# Minibinder variants against an (S)-ureidoglycine aminohydrolase cupin domain-containing protein

The target is an (S)-ureidoglycine aminohydrolase cupin domain-containing protein.

Target sequence: MPLERIRLDDDSSFTAPTPVGAPLGQPVAHACTAGHRNVPDGKGSTGVWECSPGQFRRQVMEAEYSYIVSGEGSFTPDDGETIEFRAGDALYFTANTQGTWTIRQAVRKTYLILG

Starting binder sequence: ESKEEKYMKKMEKLLEDPEILDLVKKMNKPPDGPMDALYYLQYLIGVPPLNVSYKDLKELKEEIENAKSKDELKKIVLKFARIVFEENNQ

Here is the predicted structure of the unmutated complex.
């Protein structure tokens, strides 16, 4: 399989933003994606996600490793303490993690979804 | 009129709007998949997000991708909206 480069800073490659699924209050965050592809063996996917400010509920269905390229916010698991994050941080989610995103400065992250 | 029939009527009325159907298709995108679309439709009709099984989400994703018309898309979304409601309500 050929090597594939994913540009993290190519603003023109993103899909049109759409609302997040379960917004809480205002503003309603909007998300978009660039460079999404499945890994060759069909056991994961990778790409770049961007999300505007807002608070919303999210179920992270599959395990995910993400690196925060820019922005900052927090994630509060339903059964755990709030984790603050900013550019330069990585986040690791186990499968079926449920919680609340709070995006304060628009977040761009690159992700590897396992499964 | 049952709670399920009230929910389904609200969902059906919402999905009469072709712009909502266009949004559902746009929201069936990685990494968020169709879960965000279902949750947003529930949000629009005033229902908290209902849990969706991995199996149902995989099937919904594939059916949305393969839908060949807005009428077909509406039927698919209504089918899964009912399945999810029944799985979360007794």

All structures and outcomes described here are computed predictions, and none comes from a binding experiment.

## Binder helix 3 and its flanking segments

Trial 1 makes the change Pro30Gln in the loop before binder helix 3, and it ranks better than the starting design. The proline lies against target His36 and hydrogen-bonds to target Thr33 through its backbone. Glutamine hydrogen-bonds to target Thr18, Thr33 and the Ala31 backbone. Its amide can both donate and accept, which probably suits this polar patch. The variant becomes the baseline, the design on which further changes are made and against which they are judged.

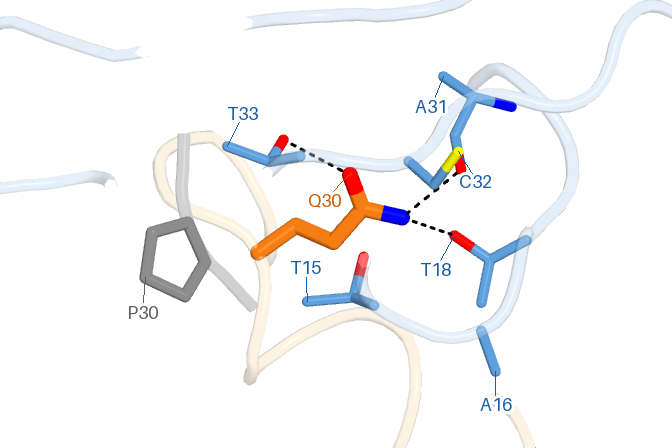
Pro30Gln near target Thr18, Ala31 and Thr33, with the old binder overlaid on the new pose, the old side chain gray, the new one orange and target residues blue. The close-ups each come from a single predicted structure, whose polar contacts are dashed; the description keeps to bonds found in a majority of the models.

Trial 2 combines Tyr39Trp in helix 3 with Tyr54Leu in helix 4 and is predicted to bind far better. Tryptophan keeps the tyrosine's contacts with target Gly21 and Ala22 and extends to Arg57, Arg58 and Gln59, spanning a target loop and strand. Binder residue 54 trades target Met61 for Glu62, and binder Asp36 gains a hydrogen bond to the target Gly21 backbone. The broader ring may help, but the two effects cannot be separated. Both changes enter the baseline.

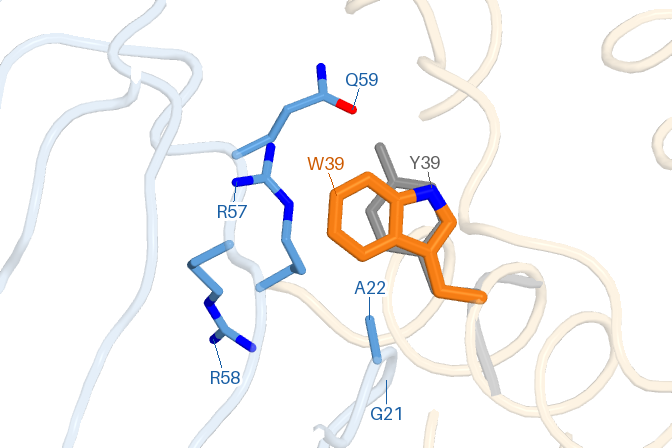
Tyr39Trp with target Gly21, Ala22, Arg57, Arg58 and Gln59.

In trial 3, Ser53Phe, in the loop after helix 3, ranks lower. Serine only grazes target Met61, whereas phenylalanine rests against target Gln59. Meanwhile, binder Met35 loses target Arg58, binder Trp39 loses target Arg57, and binder Asp36 gives up its bond to target Gly21. The added bulk appears to unsettle its neighbours, and Ser53 stays.

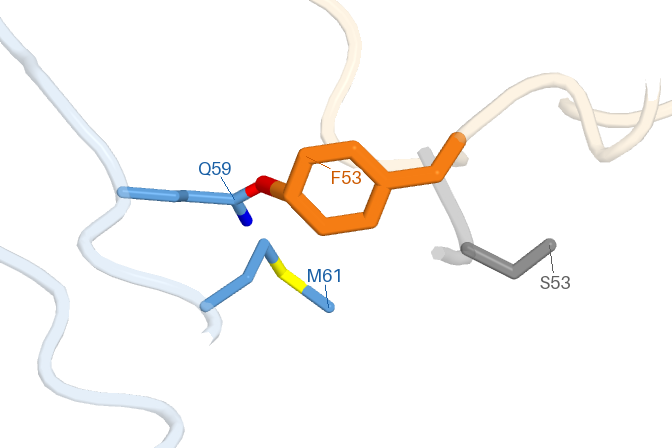
Ser53Phe beside target Gln59 and Met61.

## The contact face of binder helix 3

Trial 4, Met35Asp, is predicted to destabilize the complex severely. Methionine lies along target Arg58, while aspartate makes only glancing contact with target Gln59, and binder Leu54 parts from target Glu62. An acid might seem a natural partner for arginine, but this site apparently favors a longer, nonpolar side chain. The baseline keeps Met35.

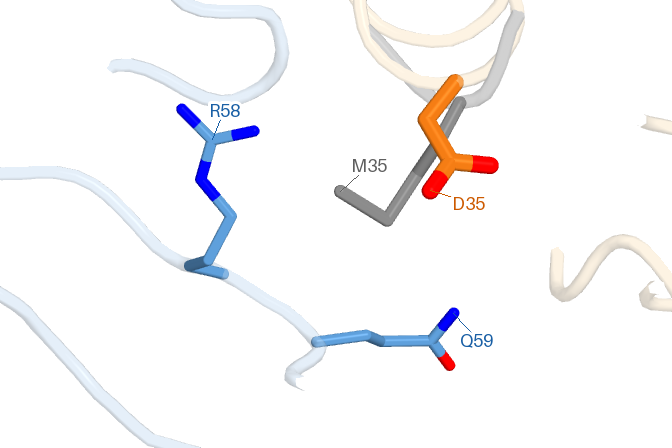
Met35Asp with target Arg58 and Gln59.

With Tyr40Gln, trial 5 ranks far worse and is set aside. The tyrosine covers Pro19, Gly21 and Pro23 in the target loop. Glutamine preserves the main-chain hydrogen bond to Gly21 but loses this packing, and binder Gln30 loses its bond to target Thr33. Aromatic rings fit well against proline and exposed glycine, so the missing ring is a likely cause.

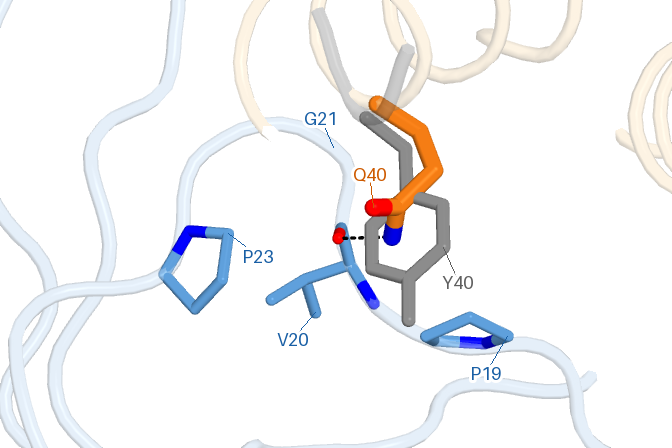
Tyr40Gln beside target Pro19, Val20, Gly21 and Pro23.

Trial 6 introduces Trp39Val, which is predicted to be highly damaging. Valine still meets target Gly21 and Ala22 but falls short of the Arg57–Gln59 strand. Binder Met35, Asp36 and Leu54 also lose interactions with the target. A small, β-branched residue probably fills this space poorly and is less favorable in a helix. Trp39 is retained.

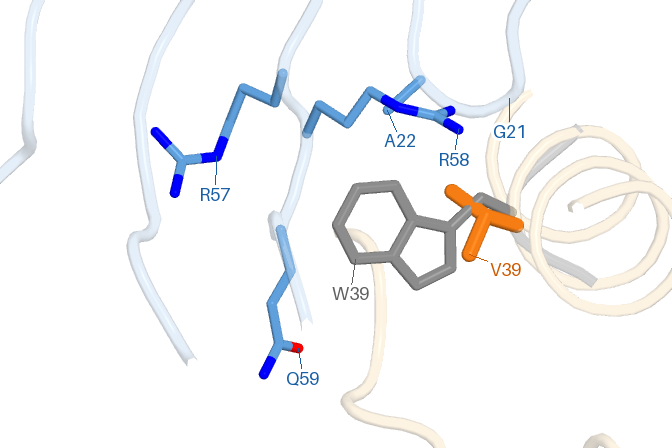
Trp39Val with target Gly21, Ala22 and Arg57 to Gln59.

Trial 7 pairs Trp39Phe with Val52Ile, in the loop after helix 3, and ranks about level with the baseline. Of the tryptophan's target partners, phenylalanine keeps only Gly21, while isoleucine preserves the valine's backbone hydrogen bond to target Gln59. The contacts do not explain why so much lost packing costs so little. An aromatic ring at binder position 39 may suffice, or isoleucine may compensate. Neither change is carried forward.

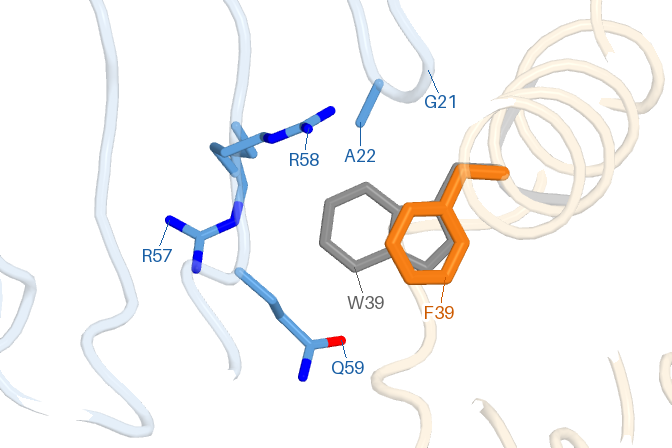
Trp39Phe near target Gly21, Ala22, Arg57, Arg58 and Gln59.

Met35Val and Tyr40Glu, made together in trial 8, are predicted to bind far worse. Valine contacts target Met61 in place of Arg58, and binder Asp32 also loses its packing against that arginine. Glutamate holds the main-chain bond to target Gly21 but leaves the neighbouring prolines uncovered. Either change could account for the decline, and both are dropped.

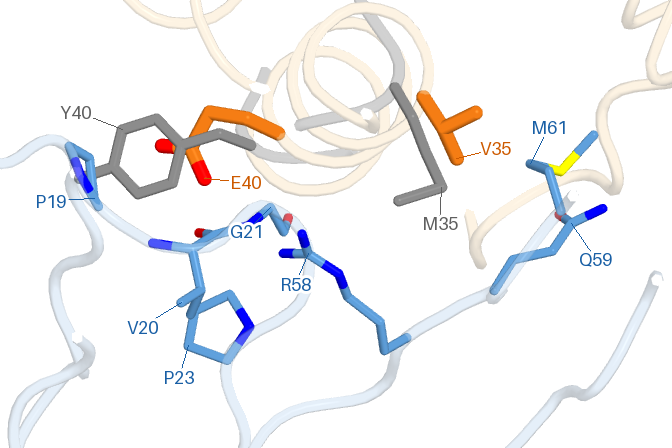
Tyr40Glu and Met35Val with target Pro19, Gly21, Pro23, Arg58 and Met61.

## Around target Gln59

In trial 9, Asn51Ser is predicted to be tolerated, leaving the ranking essentially unchanged. The asparagine, in the loop after binder helix 3, only brushes target Gln59 and Gln98, whereas serine hydrogen-bonds to Gln98. A bond at the rim of an interface competes with water and may therefore add little. The baseline retains Asn51.

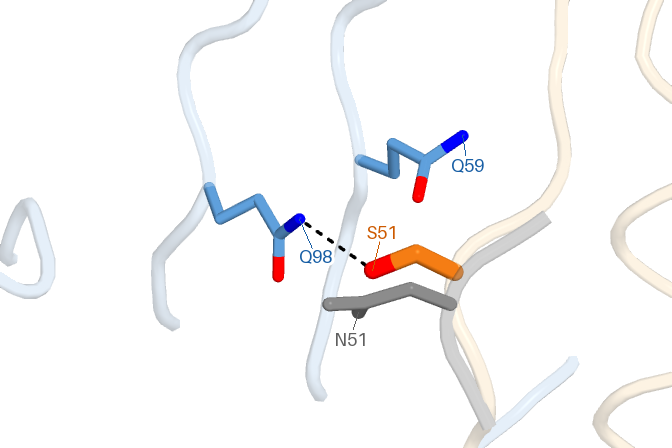
Asn51Ser beside target Gln59 and Gln98.

Trial 10, Met35Tyr in helix 3, ranks far lower. Tyrosine maintains the contact with target Arg58, adds one with target Gln59 and hydrogen-bonds to that residue's backbone, so the contacts alone do not account for the result. One possibility is that a rigid ring fits poorly where flexible methionine can adapt. Met35 again stays.

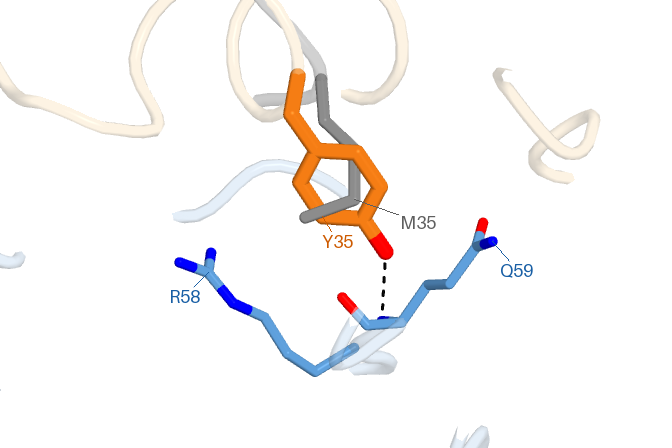
Met35Tyr next to target Arg58 and Gln59.

## The target's Ala16–Pro23 loop and nearby strands

Trial 11 places Lys26Tyr in binder helix 2 and is predicted to bind worse. Lysine rests against target Thr18. Tyrosine does too, and it also contacts target Ala16 and hydrogen-bonds to its backbone. However, binder Gln30 loses its bonds to target Thr18 and Ala31, suggesting that the ring gains its place at a neighbour's expense. The change is not kept.

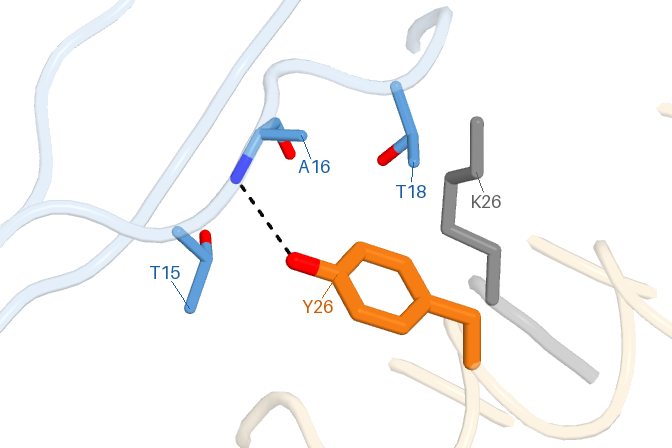
Lys26Tyr with target Thr15, Ala16 and Thr18.

In trial 12, Tyr40Gly ranks far below the baseline and is discarded. The main-chain bond to target Gly21 survives, but the packing against target Pro19, Gly21 and Pro23 disappears. Binder Asp36 now touches target Val20, and binder Lys58 forms a salt bridge with target Glu62, without making up the loss. As with glutamine, the absent ring is the likely reason, although glycine may also weaken helix 3.

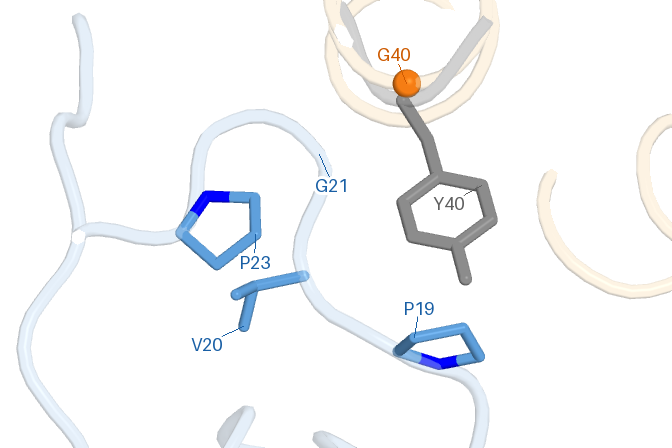
Tyr40Gly near target Pro19, Val20, Gly21 and Pro23.

Gln30His, in trial 13, ranks about the same as the baseline. Histidine keeps the hydrogen bond to target Thr18 and leans against Thr33, but lacks the glutamine's bonds to target Thr33 and Ala31. Binder Lys26 also loses contact with Thr18. A polar side chain that reaches this threonine may be enough at binder position 30. Gln30 remains in place.

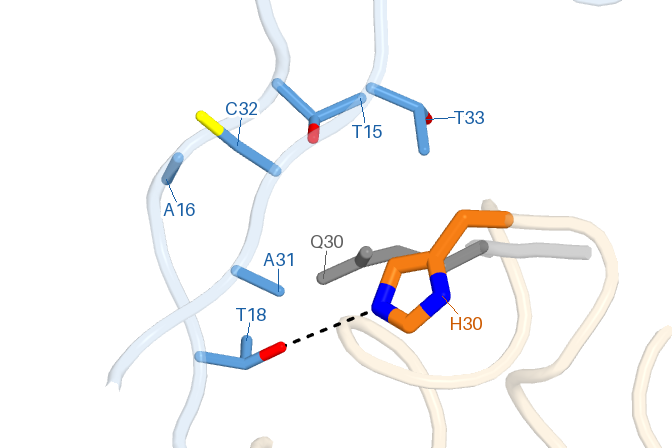
Gln30His with target Thr18, Ala31, Cys32 and Thr33.

Trial 14 makes the change Lys26Glu, which is predicted to stabilize the complex. Glutamate retains the lysine's contact with target Thr18, adds contact with target Ala16 and hydrogen-bonds to its backbone. Tyrosine makes these same interactions, but here binder Gln30 keeps its hydrogen bonds and also settles against target Thr33. The slimmer side chain plausibly reaches the backbone without crowding its neighbour, and the reversed charge may contribute. Glu26 joins the baseline.

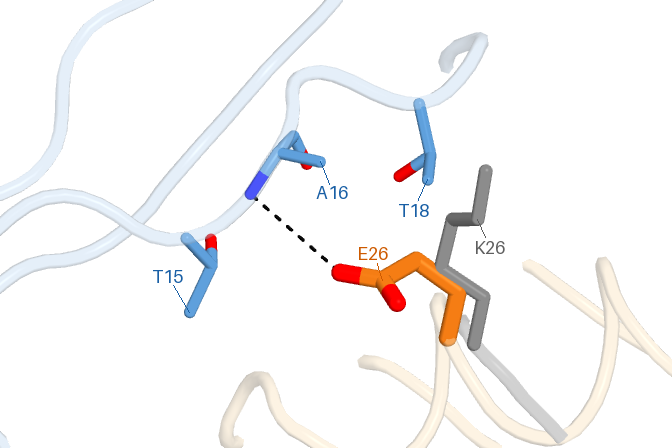
Lys26Glu beside target Thr15, Ala16 and Thr18.

Trial 15 alters adjacent loop residues with Gln30Trp and Pro31Met, and the pair is predicted to be strongly damaging. Tryptophan lies against target Thr33 and Trp49 but makes none of the glutamine's hydrogen bonds. Methionine meets target Ile113, where proline contacts target Thr33 and His36. Binder Glu26, Met27 and Asp36 lose interactions as well. Lost polar bonds and a less rigid loop could both matter, and neither change is adopted.

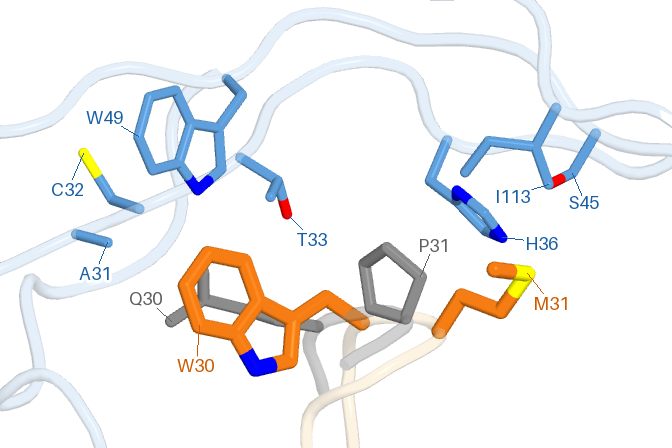
Gln30Trp and Pro31Met with target Ala31, Thr33, His36, Trp49 and Ile113.

The combination of Trp39Tyr and Val52Gln in trial 16 ranks worse. Tyrosine contacts only target Gly21, giving up Ala22 and the Arg57–Gln59 strand. Where valine bonds to target Gln59 through its own backbone, glutamine bonds to the backbone of Gln59. Binder Leu23, Glu26 and Gln30 also lose interactions. Phenylalanine at position 39 sheds the same contacts in trial 7 with no clear penalty, so ring size alone may not be responsible. The baseline is unchanged.

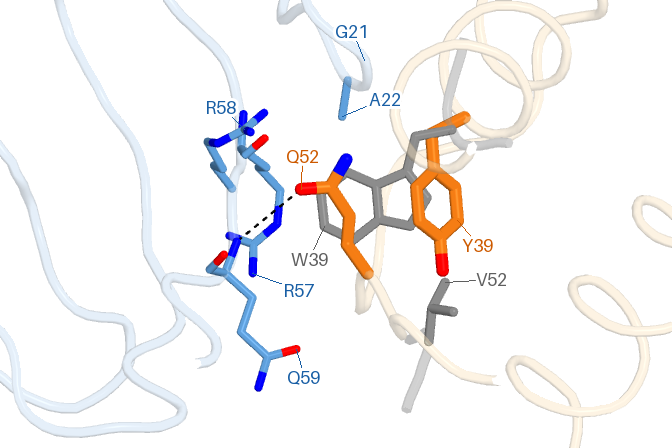
Trp39Tyr and Val52Gln with target Gly21, Ala22 and Arg57 to Gln59.

In trial 17, Glu26Arg is predicted to bind worse. Arginine scarcely reaches target Thr18 and loses both the packing and the hydrogen bond at target Ala16, while binder Met27 separates from target Pro19. Unlike glutamate, an arginine side chain cannot accept a hydrogen bond from a backbone amide, which may explain the difference. Glu26 is kept.

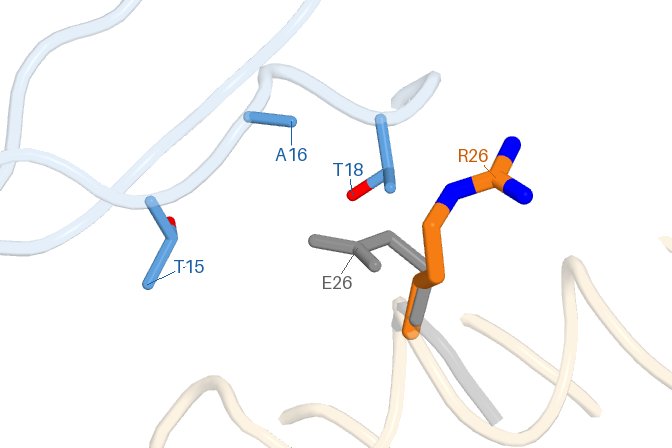
Glu26Arg near target Thr15, Ala16 and Thr18.

## The interface as a whole

The best design overall is that of trial 14, which carries Lys26Glu, Pro30Gln, Tyr39Trp and Tyr54Leu. It ranks far higher than the starting design, and its interface is predicted with confidence.

Final binder sequence: ESKEEKYMKKMEKLLEDPEILDLVKEMNKQPDGPMDALWYLQYLIGVPPLNVSLKDLKELKEEIENAKSKDELKKIVLKFARIVFEENNQ

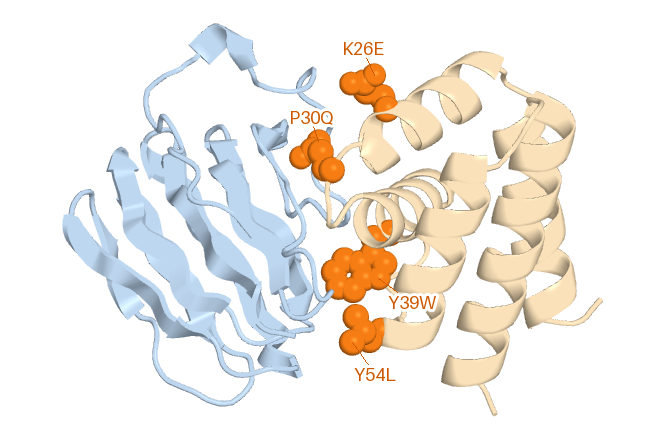
The final complex, with the target pale blue, the binder pale orange and side chains that differ from the start shown as orange spheres.

The predictions favor an interface centered on binder helix 3. Position 40 is best served by an aromatic ring, here tyrosine, over target Pro19, Gly21 and Pro23. Position 39 also favors an aromatic residue: tryptophan bridges the target loop and the Arg57–Gln59 strand, and phenylalanine is tolerated alongside Val52Ile. At position 35, flexible, nonpolar methionine beside target Arg58 outranks every alternative tried. Binder Leu54 lies against target Met61 and Glu62, although its own contribution is never isolated.

Around target Ala16, Thr18 and Thr33, the predictions favor moderately sized polar side chains, with glutamate at binder position 26 and glutamine or histidine at 30. They disfavor removing the ring at 40, valine at 39, aspartate or tyrosine at 35, tyrosine or arginine at 26, phenylalanine at 53, and tryptophan at 30 combined with methionine at 31. Added bulk that disturbs existing interactions tends to rank lower, even when it makes new contacts of its own.